# Fitting a minibinder to NAD(P)H-dependent oxidoreductase subunit E

The surface this minibinder covers on NAD(P)H-dependent oxidoreductase subunit E runs from a group of helices, across neighboring loops, to a set of strands. It mixes aromatic and aliphatic side chains with polar and charged ones. The binder, 89 residues long, meets it mainly with the second and third of its three helices.

Target sequence: MWSEKEQRELEKMLPQYNTKRSAVLSALYLAQQEKNWLDDDDIKAVADALDLTVTDVHSVIGFYTLFRKEPTGKYIIQFCTDLPCALRGATKFYHELAEQLGLPPEGGTTDDNMFTLEEVVCIAACNNAPCCQINLDYHENLTHEEMSNILSKLRAKSEKESTTQP

Starting binder sequence: GDHHRPLSPAYLREVLRRARAYEAELLRHIARRAGDPERLQRLRRLHFDVSVHARDLARHGRRGPIAGWLIDAINEDISRDVLQELAKD

Predicted structure:
Amino acid sequence: MWSEKEQRELEKMLPQYNTKRSAVLSALYLAQQEKNWLDDDDIKAVADALDLTVTDVHSVIGFYTLFRKEPTGKYIIQFCTDLPCALRGATKFYHELAEQLGLPPEGGTTDDNMFTLEEVVCIAACNNAPCCQINLDYHENLTHEEMSNILSKLRAKSEKESTTQP
Amino acid sequence: GDHHRPLSPAYLREVLRRARAYEAELLRHIARRAGDPERLQRLRRLHFDVSVHARDLARHGRRGPIAGWLIDAINEDISRDVLQELAKD
Repeated sequence: MWSEKEQRELEKMLPQYNTKRSAVLSALYLAQQEKNWLDDDDIKAVADALDLTVTDVHSVIGFYTLFRKEPTGKYIIQFCTDLPCALRGATKFYHELAEQLGLPPEGGTTDDNMFTLEEVVCIAACNNAPCCQINLDYHENLTHEEMSNILSKLRAKSEKESTTQP
Repeated sequence: GDHHRPLSPAYLREVLRRARAYEAELLRHIARRAGDPERLQRLRRLHFDVSVHARDLARHGRRGPIAGWLIDAINEDISRDVLQELAKD
């Protein structure tokens, strides 16, 4: 949902651009950062702020794999499987991780909506493969044990945040 | 509306060539910045954005049609961000 805070942040950035429409990627990132995907209200807000049609904004979202129009897990695991990483065993690691999470080999979202697993292009850390980003935080030199520990910590953090104590 | 004609192959090749050049230059800066974690994070984030942009361009709209002027606007945004970040040396 597009907020007054997001509107003010967009208004601060717009003067840096020759035209409002040049800010379309930055505006979509701003709208997506809170929940990892863009709903219709987000798309409409970006369109209105930049003097674009909803169709224009949809075309940007559809063209770029950076943006998501469907709900995701709370944590997005973007795992590098490009050739340099694959030569270091990343593809096998990815498939094993997907199986561990109860997902098909291509990845997906866990039944509890905690994690979304997907393959991505090089994240400039292939010398330290296996590597991934989780909500844009880098994790390098991974073992299955280290990955399991990271995911357990994220589940625990999420459960604590959802628990209210009087 | 869709008033724009499909993007020409020559235009797409040039935009892609520029994106790949930025991608390569960012990698060189990343290799030199191991001791500056905040700068490294900014360079890696920008490199990721450029790399996805280049990959999506190379697929020639497999993910749907897009107007040429939107590609121009996006290229301007990316070029500005890359050049501003590289100028901090």

Every structure and every effect on binding described here is computed rather than measured. Each round applies its substitutions to the best design so far and is judged against it.

## Round 1: D56E

D56E is predicted to be harmless. The binder's Asp56, on helix 2, rests against the target's Tyr64 and Thr65 and hydrogen bonds to the threonine's side chain and backbone. Glutamate holds the same carboxylate on a longer arm and keeps these interactions, which probably explains the tolerance. The starting design stays.

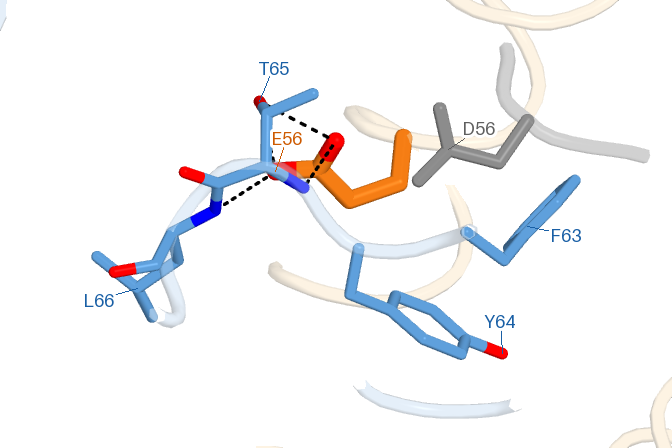
D56E, with the old side chain in gray, the new one in orange and the target's Phe63, Tyr64, Thr65 and Leu66 in blue. Here and below, any dashes link polar atoms that lie close in one sampled model; the text goes by what most predictions agree on, which may be fewer bonds.

## Round 2: I78V

For I78V, the prediction is neutral. The binder's Ile78, on helix 3, touches the target's Leu25, while valine, one carbon smaller, makes no lasting contact. This particular touch seems to add little, and isoleucine remains.

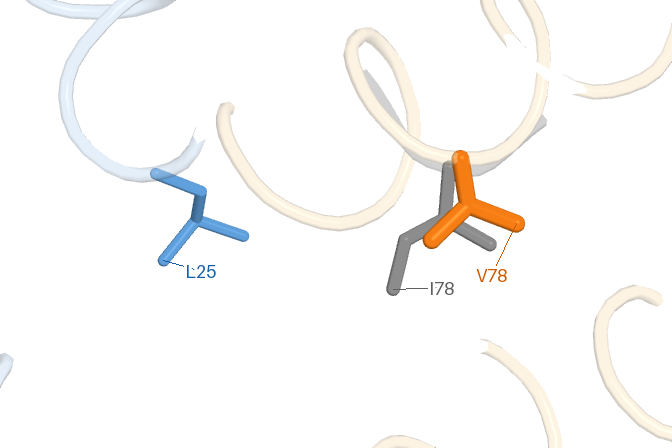
I78V beside the target's Leu25.

## Round 3: R45P

R45P makes no real difference to predicted binding. Arg45, on binder helix 2, lies against the target's Leu136, whereas proline only grazes the target's Tyr138. Proline usually strains a helix, and the contacts do not explain why it is tolerated here. It is not carried forward.

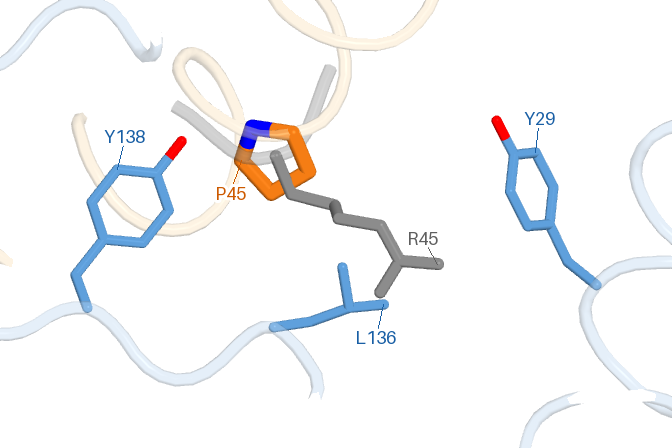
R45P with the target's Tyr29, Leu136 and Tyr138.

## Round 4: D49F

D49F is predicted to be helpful. Asp49, on binder helix 2, touches the target's Tyr29 and hydrogen bonds to it. Phenylalanine gives up that bond but stays against the tyrosine and also reaches the target's Leu66. Burying a carboxylate means stripping away tightly held water, so a nonpolar ring plausibly suits these neighbors better. This becomes the best design so far.

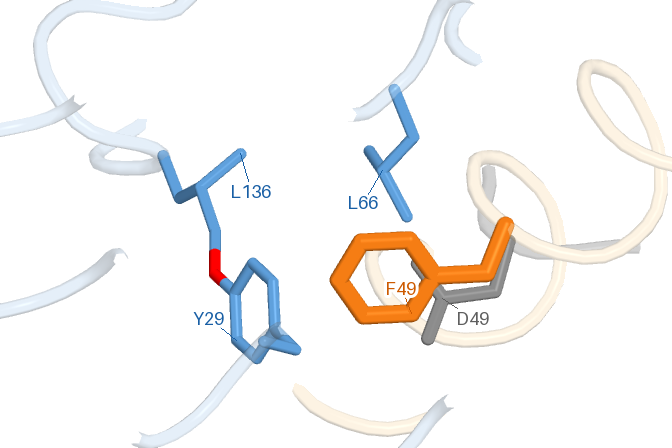
D49F with the target's Tyr29, Leu66 and Leu136.

## Round 5: R80T

The substitution R80T is expected to be harmless. Arg80, on binder helix 3, touches and hydrogen bonds to the target's Tyr17. Threonine loses the bond but contacts the target's Gln16 and Tyr17. Meanwhile the binder's Asp81 gains its own hydrogen bond to that tyrosine, which may compensate. Arginine stays.

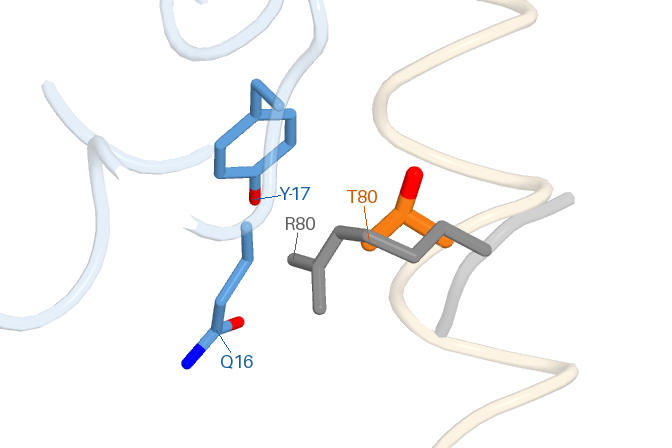
R80T next to the target's Gln16 and Tyr17.

## Round 6: I30V and I66H

Together, I30V and I66H are predicted to be harmful. On binder helix 1, valine loses Ile30's faint contact with the target's Ala124. In the binder loop before helix 3, Ile66 lies across the target's Ser59, Val60 and Phe63, and the more polar histidine keeps only Phe63. Nearby, the binder's Arg63 and Leu70 also lose contacts. This round alone cannot separate the substitutions, and both are dropped.

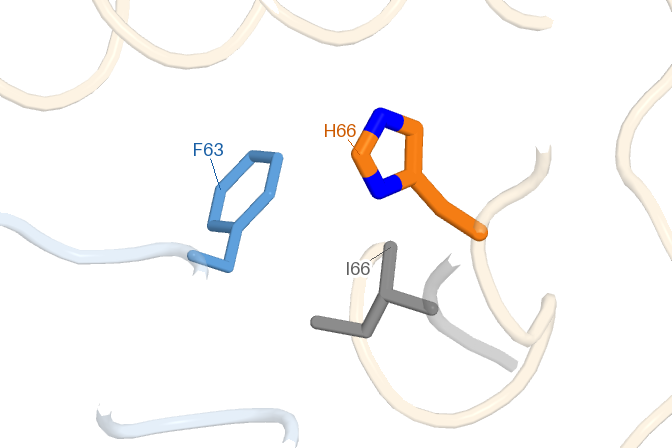
I66H beside the target's Phe63, with the old binder laid onto the new pose.

## Round 7: I30V

On its own, I30V is predicted to be harmless. This time the valine settles against the target's Ala124, which isoleucine only brushes, so either branched side chain appears to serve. That points to I66H as the likely source of the harm in round 6, perhaps because histidine covers a largely nonpolar patch poorly. The binder keeps Ile30.

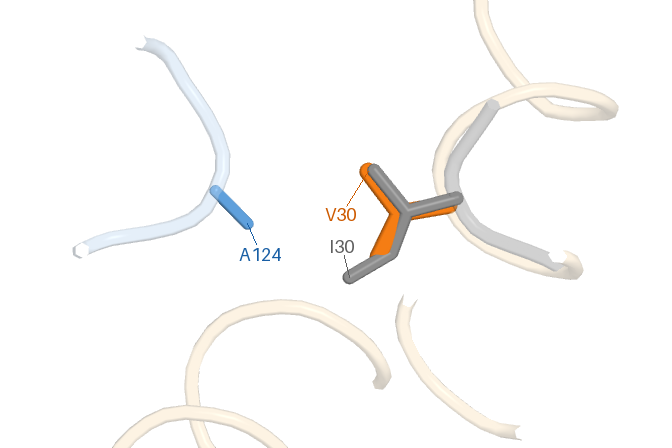
I30V beside the target's Ala124.

## Round 8: F49W and V52A

Pairing F49W with V52A has a harmful predicted effect. Tryptophan retains phenylalanine's contacts with the target's Tyr29 and Leu66 and adds Leu25. A turn along binder helix 2, alanine still meets the target's Leu66, with less surface to offer than valine, while the binder's Leu70 and Ile74 lose contacts on helix 3. The larger ring may crowd the site, or the alanine may leave a gap. Neither is kept.

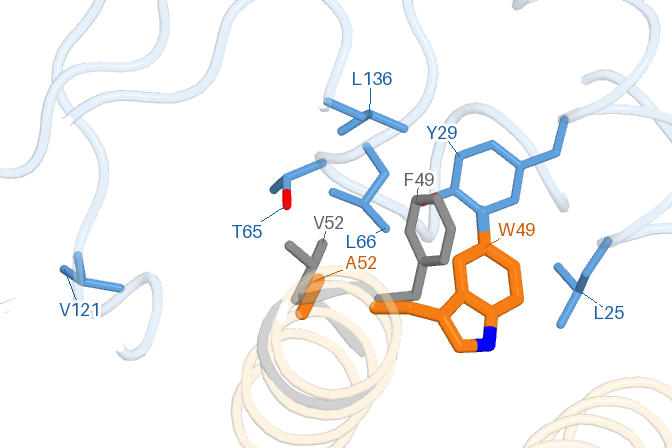
F49W and V52A among target residues including Leu25, Tyr29 and Leu66.

## Round 9: L7A and D81R

Together, L7A and D81R are predicted to be helpful. Binder position 7 lies in a loop and holds no stable contact as either residue. Position 81, on helix 3, reverses its charge but only skims the target's Ser26 before and after. Elsewhere, the binder's Glu76 gains a hydrogen bond to the backbone of the target's Asn18, while the binder's His53 loses one to the target's Tyr64. These contacts do not explain the gain or say which substitution supplies it. Both enter the best design so far.

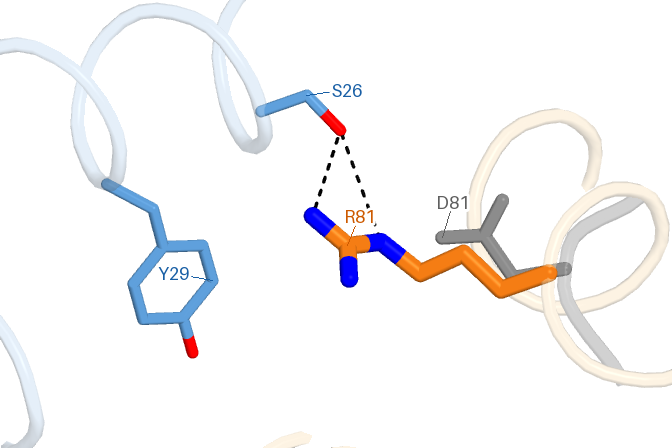
D81R near the target's Ser26 and Tyr29.

## Round 10: I71V

I71V leaves predicted binding about where it was. In this design, neither isoleucine nor valine at this spot on binder helix 3 stays in touch with the target, so there is presumably little to lose by trimming a carbon. Isoleucine remains.

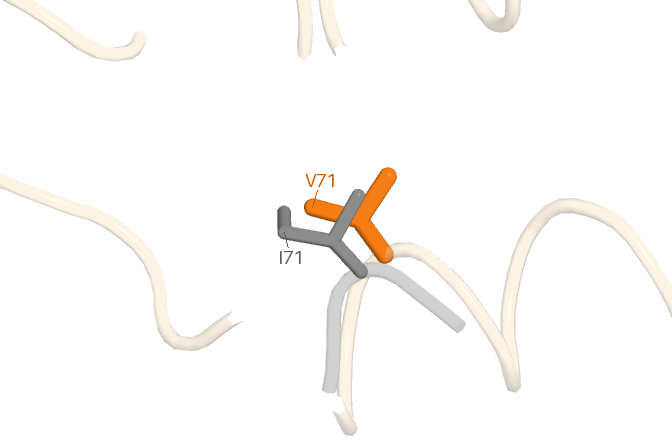
I71V, with no target residue close enough to be drawn.

## Round 11: D2E

The prediction for D2E is that it is harmless. Both acidic residues sit in the binder's opening loop without holding on to the target. The neighboring binder residue, His3, gains a contact with the target's Arg21, to no evident benefit, and the substitution is set aside.

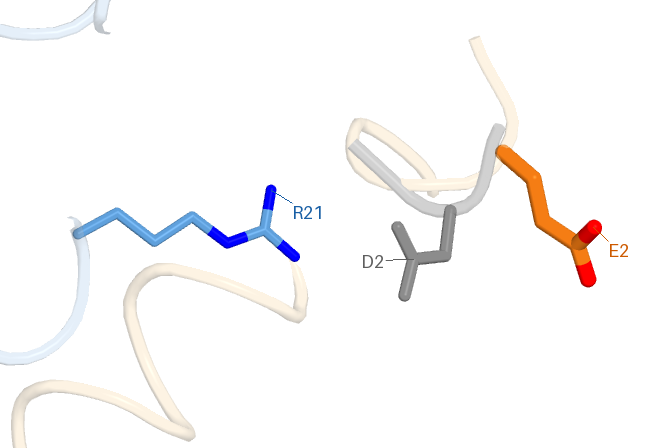
D2E with the target's Arg21.

## Round 12: I66F and D77N

I66F combined with D77N is predicted to be harmful. At binder position 66, phenylalanine touches the target's Phe63, as isoleucine does. On helix 3, asparagine preserves Asp77's hydrogen bonds to the target's Tyr17 and Ser26, but leans on the target's Leu25 instead of the tyrosine. Extra bulk in the loop or the missing charge could be responsible, and the contacts do not settle which. The pair is discarded.

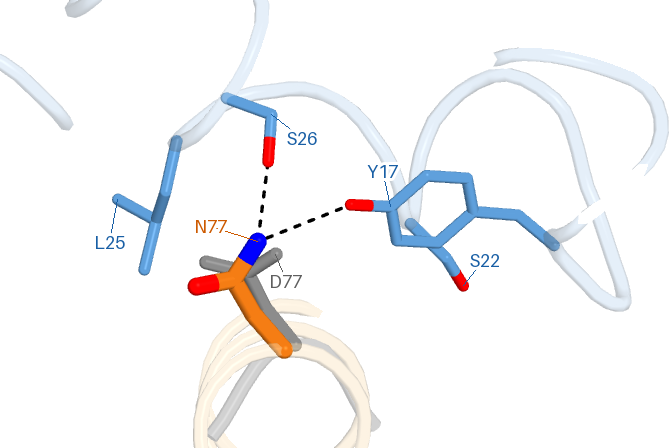
D77N with the target's Tyr17, Ser22, Leu25 and Ser26.

## Round 13: D77L and R81H

With D77L and R81H, the predicted effect is harmful. Leucine lies against the target's Tyr17 and Leu25 but cannot make the aspartate's hydrogen bonds to Tyr17 and Ser26. Histidine exchanges the arginine's glancing contact with the target's Ser26 for an equally faint one with Tyr17. The lost bonds are a plausible cause, though R81H may contribute. The binder retains Asp77 and Arg81.

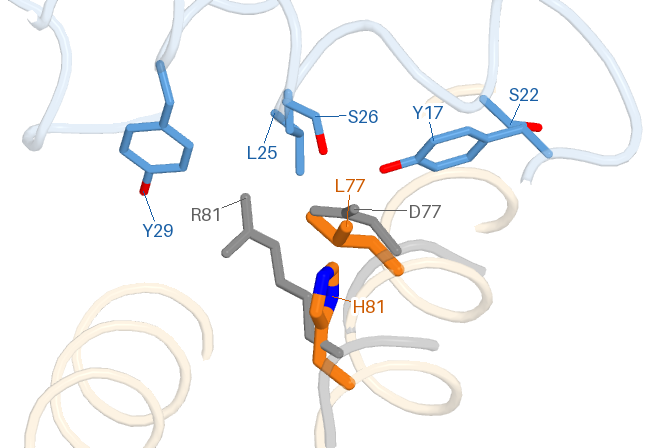
D77L and R81H with target residues including Tyr17, Leu25 and Ser26.

## Round 14: R44T and A73S

R44T and A73S are jointly predicted to be harmful. Arg44, on binder helix 2, forms a salt bridge with the target's Glu140, hydrogen bonds to the backbone of its Ala124, and lies along its Ala125 and Tyr138. Short, uncharged threonine keeps only a contact with that tyrosine.

On helix 3, serine preserves the alanine's contact with the target's Ser22 and adds a hydrogen bond to the backbone of the target's Arg21. Losing the arginine therefore looks the likelier cause, although it is not tested alone. Neither substitution goes forward.

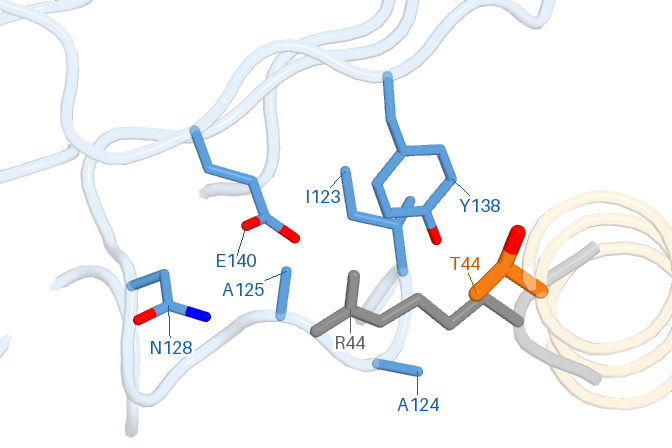
R44T with target residues including Ala124, Ala125, Tyr138 and Glu140.

## Round 15: D56Q and R81D

Making D56Q alongside R81D is expected to be harmful. Glutamine at binder position 56 contacts the target's Phe63 in place of Tyr64 and Thr65, and the hydrogen bonds to the threonine disappear. Aspartate at binder position 81 has no lasting contact. Since glutamate is tolerated in round 1, the carboxylate at 56 may be what counts, but R81D also undoes part of round 9. Both are dropped.

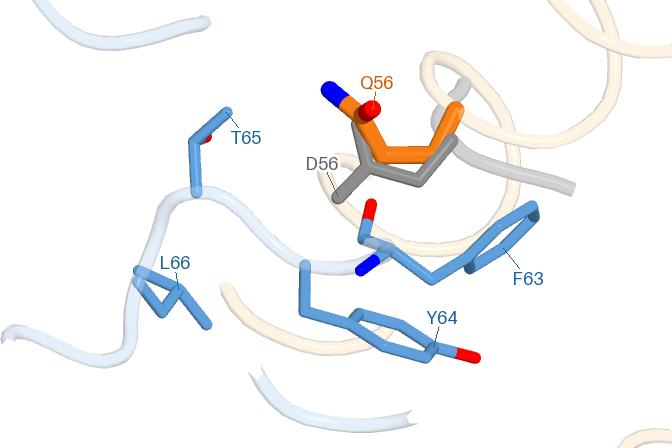
D56Q with the target's Phe63, Tyr64, Thr65 and Leu66.

## Round 16: H53L

H53L is predicted to be helpful. His53, on binder helix 2, touches only the target's Tyr64 and no longer hydrogen bonds to it. Leucine reaches the target's Leu25, Phe63 and Tyr64, and the binder's Phe49, a turn away, now meets that leucine and tyrosine too. A nonpolar side chain seems to knit these residues into a continuous hydrophobic cluster. This is now the best design so far.

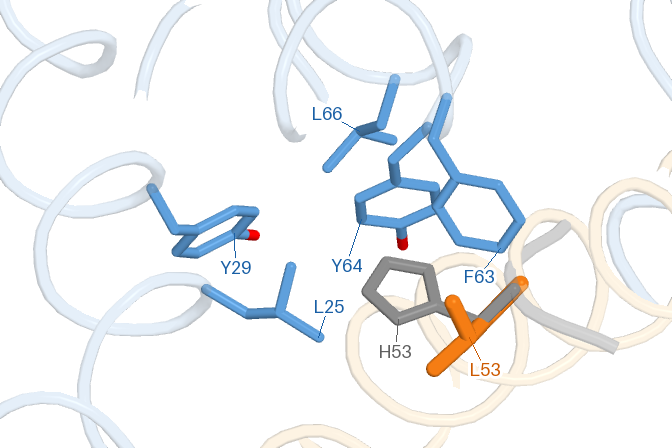
H53L among target residues including Leu25, Phe63 and Tyr64.

## Round 17: H47N

H47N comes out as harmless in the prediction. His47, on binder helix 2, sits against the target's Ala124, which the smaller asparagine hardly reaches. The ring apparently adds little at this spot, but replacing it brings no gain, so histidine stays.

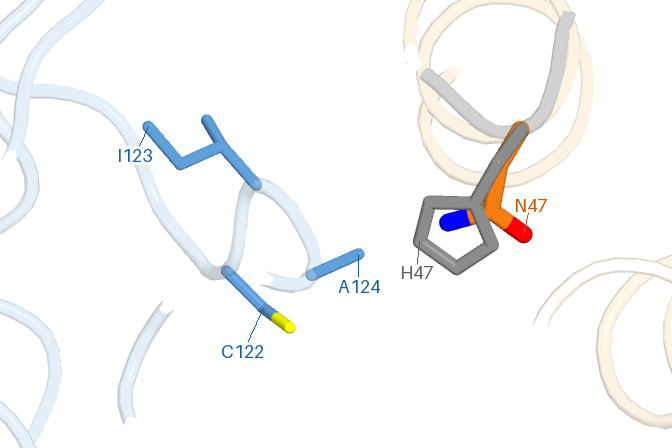
H47N beside the target's Cys122, Ile123 and Ala124.

## Round 18: E76W

E76W is predicted to be neutral. Glu76, on binder helix 3, contacts the target's Tyr17, Asn18 and Ser22, hydrogen bonding to the serine and to the asparagine's backbone. Tryptophan leaves the serine but still touches the other residues and hydrogen bonds to the asparagine. Its broad ring may offset what is lost. Glutamate is retained.

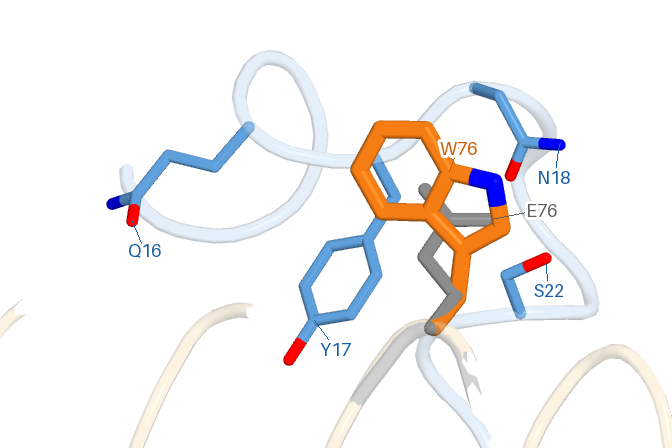
E76W with the target's Gln16, Tyr17, Asn18 and Ser22.

## What this target wants from a binder

The best design overall comes from round 16. It carries L7A, D49F, H53L and D81R, its interface is modelled with confidence, and its predicted binding is far better than the starting design's.

Final binder sequence: GDHHRPASPAYLREVLRRARAYEAELLRHIARRAGDPERLQRLRRLHFFVSVLARDLARHGRRGPIAGWLIDAINEDISRRVLQELAKD

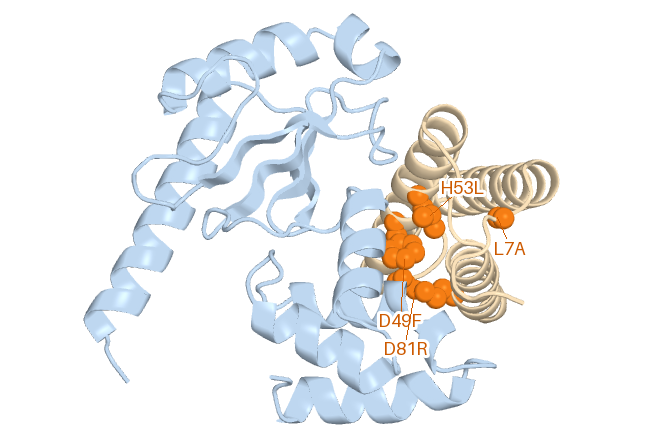
The final complex, with the target in pale blue, the binder in pale orange and the side chains that differ from the start as orange spheres.

The predictions favor a hydrophobic center. Phenylalanine at binder position 49 and leucine at 53 cover the target's Leu25, Tyr29, Phe63, Tyr64 and Leu66, and each is supported by a single substitution. The binder's Phe48, Val52, Leu57, Ile66, Trp69, Leu70 and Ile74 extend this nonpolar face.

Around it, they appear to favor charged side chains with specific partners: binder Arg44 for the target's Glu140, aspartate or glutamate at 56 for the target's Thr65, and binder Asp77 for the target's Tyr17 and Ser26. This evidence is less direct, because every harmful replacement comes with a second substitution. The binder's Ala7 and Arg81 are likewise favored as a pair.

Binder positions 2, 30, 45, 47, 71, 76, 78 and 80 tolerate the replacements tried. The predictions argue against histidine at 66, against combining tryptophan at 49 with alanine at 52, and, more tentatively, against phenylalanine at 66 or removing the charge at 44, 56 or 77.